The target is a DUF600 family protein from an unclassified Agarivorans, or possibly one domain of it: MDQNSVELLQKIFEIIDSDLSSKGFDYLRFEYSCLRWDGLGMKECSLTFHDDEGLHEDCSIEDHKIHFLFDDLHREMKDRGEDWKSCFIIFEQGKVKTRFGYEENPPPW

The starting binder is a 114-residue nanobody: QVQLQESGGGLVQAGGSLRLSCAASGSTSSFLGAGWYRQAPGKQREFVAISFGGSPRYAGSVKGRFTISRDNAKNTVYLQMNSLEPEDTAVYYCNVVVINEEYWGQGTQVTVSA

Predicted starting complex, target first:
Amino acid sequence: MDQNSVELLQKIFEIIDSDLSSKGFDYLRFEYSCLRWDGLGMKECSLTFHDDEGLHEDCSIEDHKIHFLFDDLHREMKDRGEDWKSCFIIFEQGKVKTRFGYEENPPPW
Amino acid sequence: QVQLQESGGGLVQAGGSLRLSCAASGSTSSFLGAGWYRQAPGKQREFVAISFGGSPRYAGSVKGRFTISRDNAKNTVYLQMNSLEPEDTAVYYCNVVVINEEYWGQGTQVTVSA
């Protein structure tokens, strides 16, 4: 993965961590997903995380810059032949992993 | 590439204190944060503390007793451990958090006697 894409992912991670921390969550694990339907001009992003209280699903991030960062990430990777349709950022056990899917997503309806 | 070297472990009586250090060398300009994990014999590695440059987070079993800190000038992460209990006995590992990469130290033994 090129340096520009890594820097964009770092900024995205920092937004997620800052949002959870500002809300007082001591998360142990999170998964952030970004699904794209470029033919529809649509994106669907969601956050799921675990803390000592349990599972929190379908959470939102208040800093709207995260959406522009994902668009920048997609453009950066697509320019190098990586036209992903889904992106997952997973934090667990001191590790940050990314996963990209290239198959078209099922319709959102 | 990042290399991590831990120090400061040892034998201490219950109620005592230790300070662990983790010195990072190599390119650290891209890391998001640093953390400490521990592994007792026969158990899986468990989370102790982590810091992403902001407010640190701690495992419930160590809150109020352990403090993670960083000295960016020395590229060093610390774990101050106070009020140690025999249940804190483990090999302690530091790590640095980097996207899609894993960097861990070799571990330092902490033994807390009753």

The site spans a helical face bearing target Gln10, Phe13 and Asp17, a loop at target Asp26 and Tyr27, and the strands and turn from target Phe91 to Thr98. CDR1 meets the helix, CDR2 reaches from helix to loop, and CDR3 lies along a strand. Numbering is sequential along each chain, and residues are the binder's unless marked as the target's. All structures and binding effects here come from computation, not measurement.

Trial 1 puts proline in place of Val97 in CDR3, and the variant is predicted to bind more favorably than the starting design. Valine rests against target Val96, which proline only grazes, but Leu32 now reaches that residue and Asn95 settles against target Gly94. The rigid ring may help shape the loop. This becomes the incumbent, the best design so far and the base for further replacements.

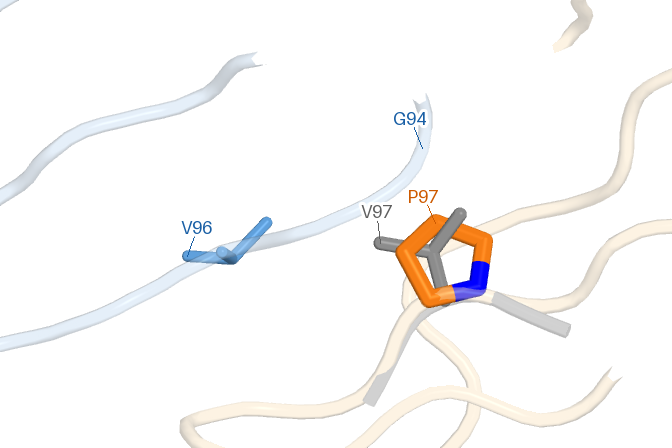
Proline in place of Val97 near target Gly94 and Val96, with the old side chain gray, the new one orange and target residues blue. Here and below, any dashes link polar atoms that lie close in one sampled model; some don't hold up in repeat predictions, and the text doesn't count them.

Trial 2 tries phenylalanine in place of Ile50 in CDR2 and aspartate in place of Asn100 in CDR3; predicted binding drops sharply. Phe50 keeps target Phe91 and adds target Gly94. Asp100 retains the hydrogen bonds to target Val96 and Thr98 and adds packing against target Lys97 and Thr98. These added contacts do not explain the loss.

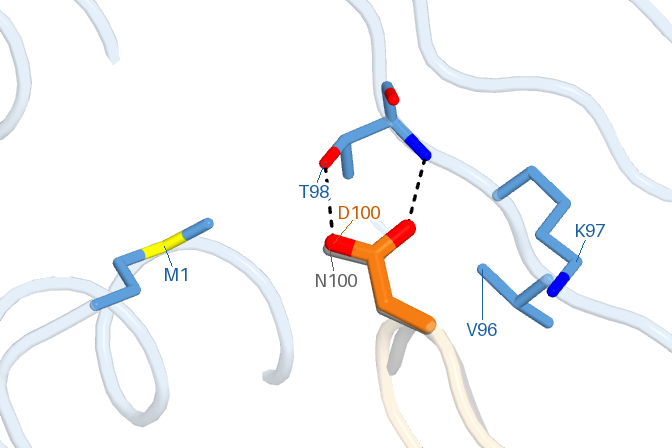
Aspartate in place of Asn100, with target Val96, Lys97 and Thr98.

In trial 3, lysine in place of Arg57 in CDR2, with aspartate in place of Asn100, is predicted to be beneficial. The salt bridge from position 57 moves from target Asp17 to target Asp26, and lysine also reaches target Phe91. Asp100 again lies against the strand, adding a backbone hydrogen bond to target Lys97. Neither replacement is isolated, though Phe50 now looks the likelier culprit in trial 2. Lys57 and Asp100 both enter the incumbent.

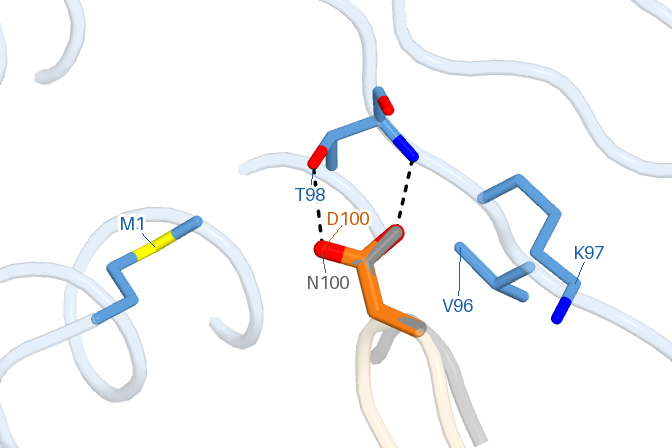
Aspartate in place of Asn100, with target Met1, Val96, Lys97 and Thr98.

Trial 4, with leucine in place of Phe52 and serine in place of Gly54 in CDR2, is predicted to bind about as favorably as the incumbent. Leucine preserves the hydrophobic contact with target Phe13 and Phe91, while serine adds a hydrogen bond to target Asp17. Neither is carried forward.

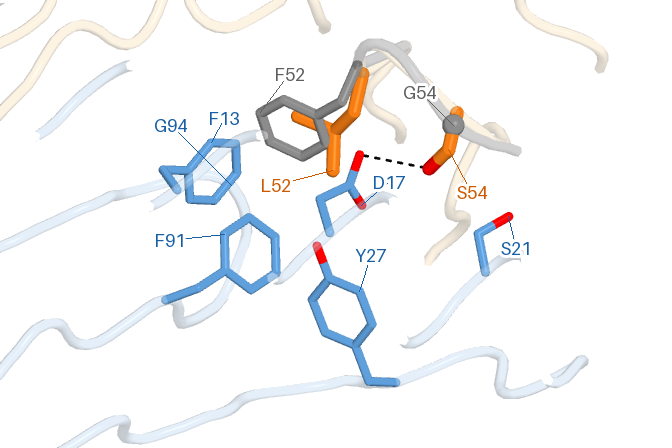
Leucine in place of Phe52 and serine in place of Gly54, with target Phe13, Asp17 and Phe91.

Trial 5 tries histidine in place of Ser55 in CDR2; modelled binding drops. Histidine hydrogen-bonds to target Asp17 and leans on target Ser18 and Ser21. However, the backbone bonds from position 55 to target Ser21 and from Gly54 to target Asp17 disappear, which suggests that the ring disturbs the loop's fit.

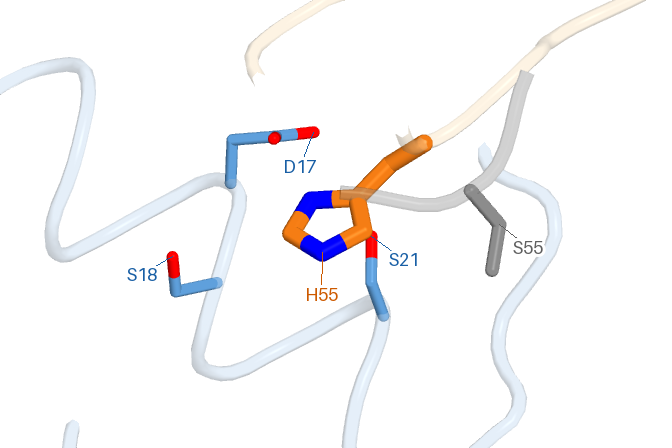
Histidine in place of Ser55, with target Asp17, Ser18 and Ser21.

In trial 6, serine in place of Gly54, on its own, is predicted to be harmful. A side-chain hydrogen bond to target Asp17 replaces the backbone one, and Asp100 loses its bond to target Lys97. Glycine may allow a backbone shape that serine adopts less easily. By comparison, Leu52 appears to offset this cost in trial 4.

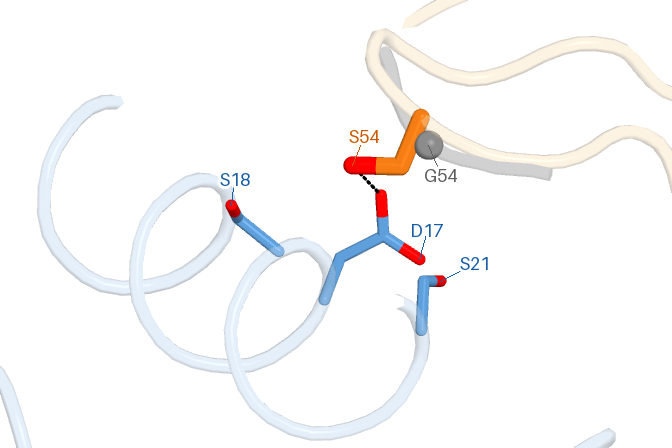
Serine in place of Gly54, with target Asp17, Ser18 and Ser21.

Trial 7, with serine in place of Gly53 in CDR2, is expected to bind less favorably than the incumbent. Glycine brushes target Asp17, and serine adds only glancing contact with target Glu14 and Ser18. Asp100 again loses its bond to target Lys97. The loop may be giving up flexibility for little return.

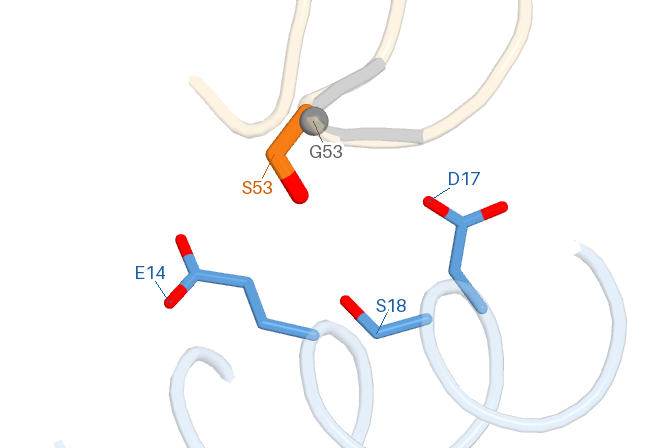
Serine in place of Gly53, with target Glu14, Asp17 and Ser18.

Trial 8 tries lysine in place of Glu102 in CDR3; computed binding falls steeply. Glutamate forms a salt bridge with target Lys95, whereas lysine finds no lasting partner and is probably repelled. The nanobody shifts, and Leu32 leaves target Phe13 and Val96.

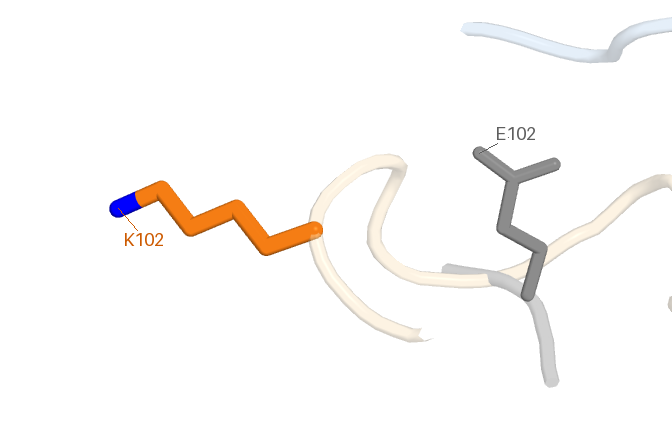
Lysine in place of Glu102, with the binders overlaid and no target residue close enough to draw.

In trial 9, arginine in place of Leu32 in CDR1, with arginine in place of Lys57, is predicted to be very harmful. Position 32 trades packing against target Gln10, Phe13 and Val96 for a salt bridge with target Glu14, and Arg57 pairs with target Asp17 again. The binder moves, separating Phe52 from target Phe91. Lost hydrophobic contact plausibly outweighs the new ion pairs.

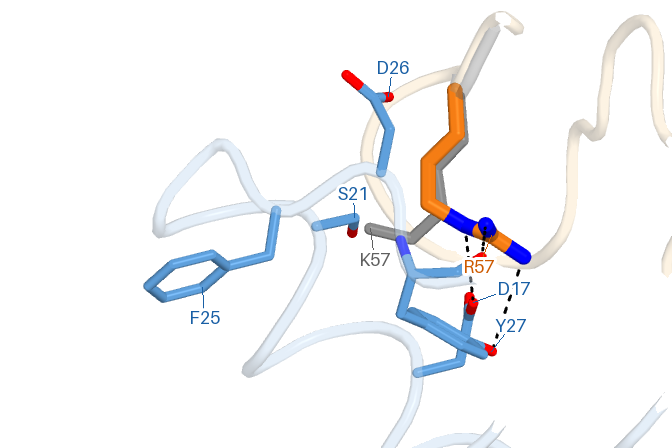
Arginine in place of Lys57, with the binders overlaid beside target Asp17, Asp26 and Tyr27.

Trial 10, with histidine in place of Leu32 and methionine in place of Glu102, is predicted to bind far less favorably than the incumbent. Histidine keeps only target Gln10, and methionine touches target Lys95 but cannot pair with its charge. The binder shifts here too, and either loss could be responsible.

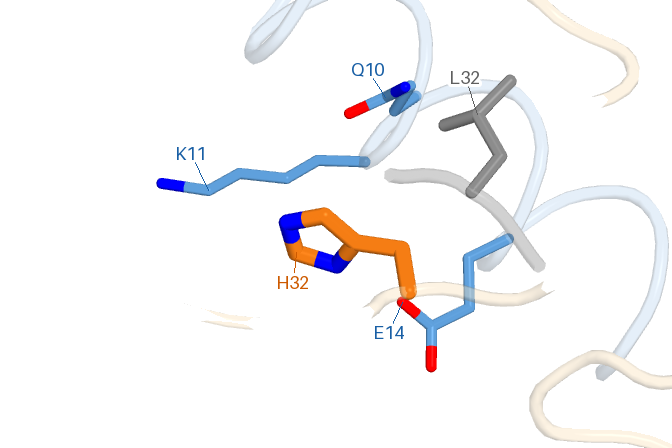
Histidine in place of Leu32, with the binders overlaid beside target Gln10, Lys11 and Glu14.

Trial 11 tries glycine in place of Ser30 in CDR1 and serine in place of Gly54; predicted binding drops sharply. Position 30 still skims target Gln10, and Ser54 adds hydrogen bonds to target Asp17 and Ser21. Losses elsewhere may matter more: Ser29 no longer bonds to target Gln10, Lys57 leaves target Phe91, and Ile99 leaves target Val6.

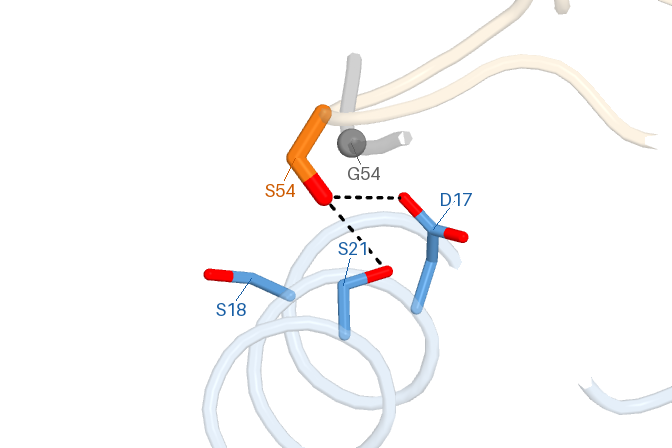
Serine in place of Gly54, beside target Asp17, Ser18 and Ser21.

In trial 12, proline in place of Leu32 is predicted to be very harmful. The variant cannot be placed reliably on the target, so its contacts are unknown. Proline may distort CDR1 while removing leucine's reach toward target Phe13 and Val96.

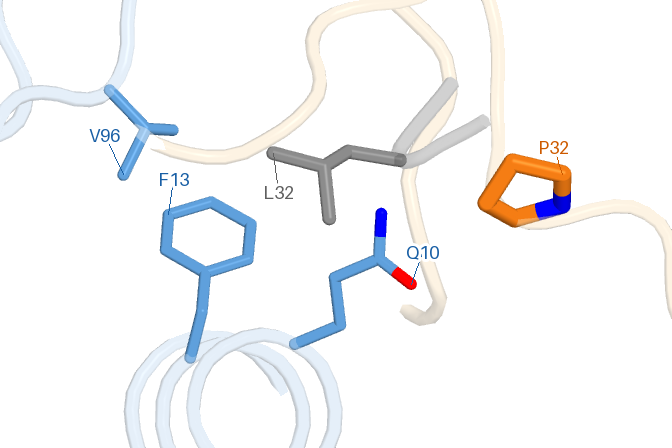
Proline in place of Leu32, with target Gln10, Phe13 and Val96.

Trial 13, with glycine in place of Glu101 in CDR3, is predicted to bind more favorably than the incumbent. Glutamate has no stable target contact, glycine merely grazes target Val96, and Asp100 loses its bond to target Lys97, so the contacts do not explain the gain. Extra backbone freedom may ease the loop's fit. Gly101 joins the incumbent.

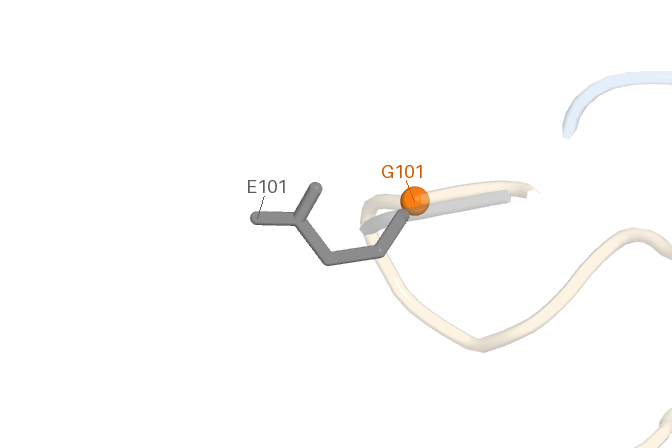
Glycine in place of Glu101, with no target residue close enough to draw.

Trial 14 tries leucine in place of Ser30; modelled binding falls steeply. Where serine skims target Gln10, leucine presses on target Val6. Meanwhile Ser55 loses its bond to target Ser21, and Lys57 loses its bond to target Tyr27 and its contact with target Phe91. Bulk in CDR1 may unsettle CDR2.

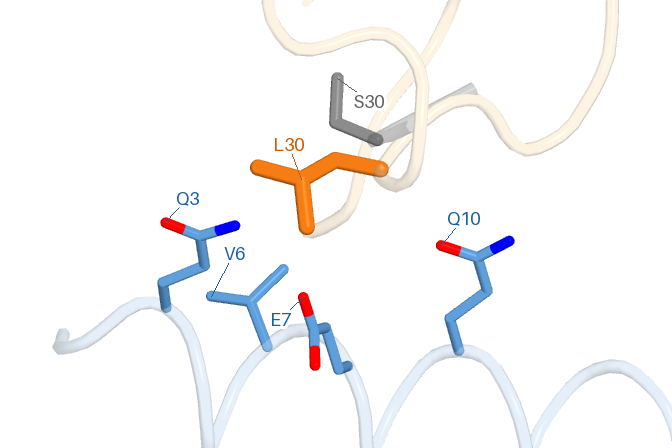
Leucine in place of Ser30, with target Gln3, Val6, Glu7 and Gln10.

In trial 15, asparagine in place of Ile50, with aspartate in place of Val98 in CDR3, is predicted to be very harmful. No dependable arrangement of the complex emerges. The original residues make only light contact, with target Gly94 and Val96 respectively, so their hydrophobic side chains may chiefly support the nanobody itself.

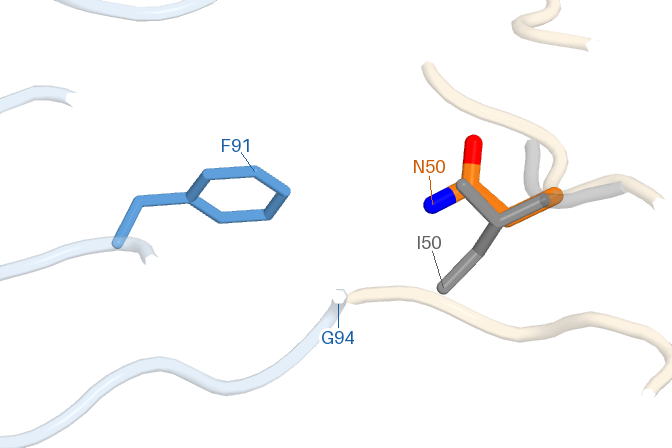
Asparagine in place of Ile50, overlaid on the earlier pose beside target Phe91 and Gly94.

Trial 16, with serine in place of Gly54 and aspartate in place of Glu102, is expected to bind less favorably than the incumbent. The shorter acid keeps the salt bridge to target Lys95 but loses the packing. Ser54 hydrogen-bonds to target Asp17 and Ser21, while the loop's backbone bonds to both vanish. The two effects cannot be separated.

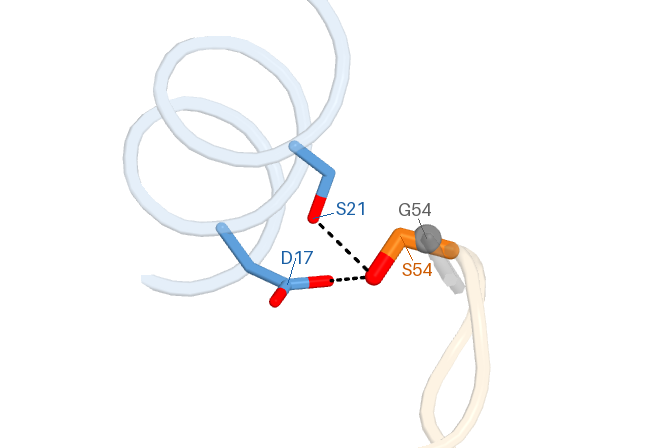
Serine in place of Gly54, with target Asp17 and Ser21.

Trial 17 tries alanine in place of Ser30 and leucine in place of Ile99 in CDR3; computed binding drops sharply. The variant has no trustworthy placement. Ile99 fits against target Val6, Leu9 and Gln10, where its branching may matter, although every variant that replaces Ser30 also fares badly.

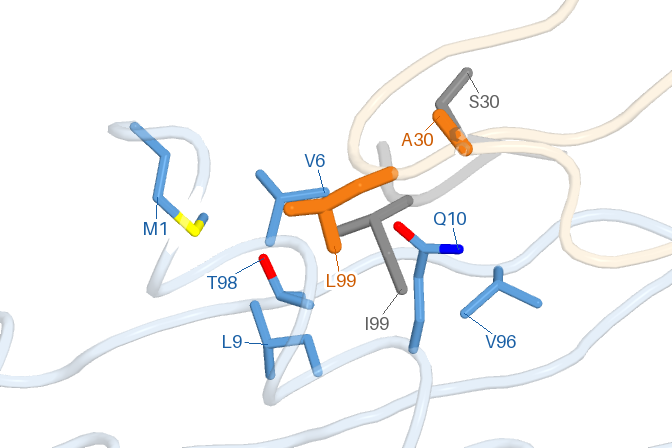
Leucine in place of Ile99 and alanine in place of Ser30, overlaid on the earlier pose beside target Val6, Leu9 and Gln10.

In trial 18, serine in place of Gly54, now with Gly101 present, is predicted to be harmful. Serine only brushes target Ser21, and the backbone bonds from positions 54 and 55 to target Asp17 and Ser21 are lost. This again suggests that glycine suits the loop's shape.

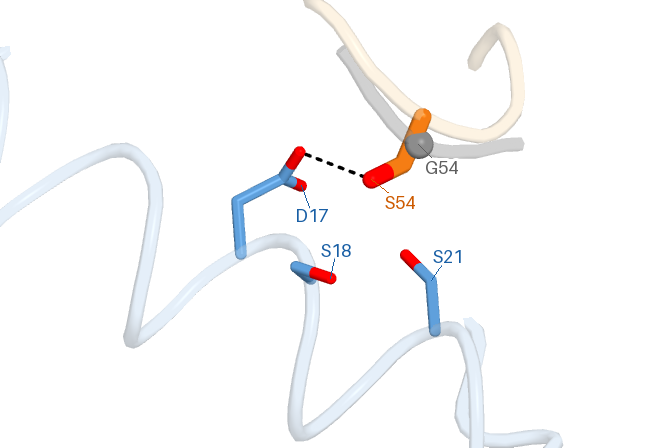
Serine in place of Gly54, near target Asp17, Ser18 and Ser21.

The best design carries Lys57, Pro97, Asp100 and Gly101, has a confidently modelled interface, and is predicted to bind far better than the start: QVQLQESGGGLVQAGGSLRLSCAASGSTSSFLGAGWYRQAPGKQREFVAISFGGSPKYAGSVKGRFTISRDNAKNTVYLQMNSLEPEDTAVYYCNVPVIDGEYWGQGTQVTVSA

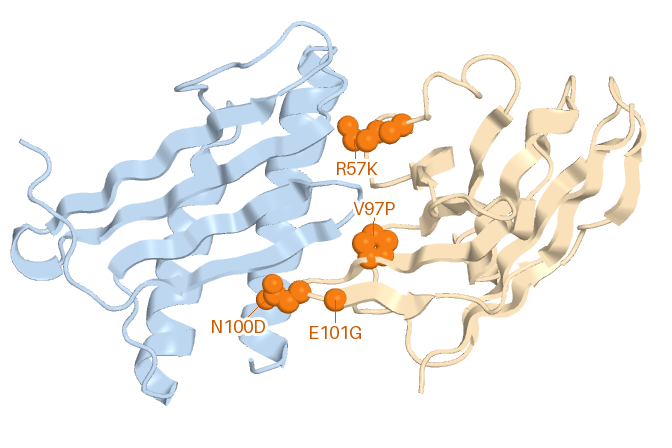
The whole final complex, with the target pale blue, the binder pale orange and side chains that differ from the start as orange spheres.

The predictions favor a hydrophobic center: Leu32 against target Phe13 and Val96, Ile99 against target Val6 and Leu9, and Phe52 against target Phe13 and Phe91, where leucine may also serve. Around it, they favor Glu102 paired with target Lys95, Lys57 paired with target Asp26, and Asp100 hydrogen-bonded to target Val96 and Thr98, though the last two replacements are supported only together. Loop shape seems to count as well, with proline at 97, glycine at 53, 54 and 101, and small serines at 30 and 55.

The predictions argue against a positive charge at 102, bulk at 30 or 55, and proline at 32. Less certainly, since the evidence comes from paired replacements, they disfavor polar side chains at 32 and changes to Ile50, Val98 or Ile99. Added side-chain contacts tend not to pay when they cost CDR2 its backbone hydrogen bonds to target Asp17 and Ser21.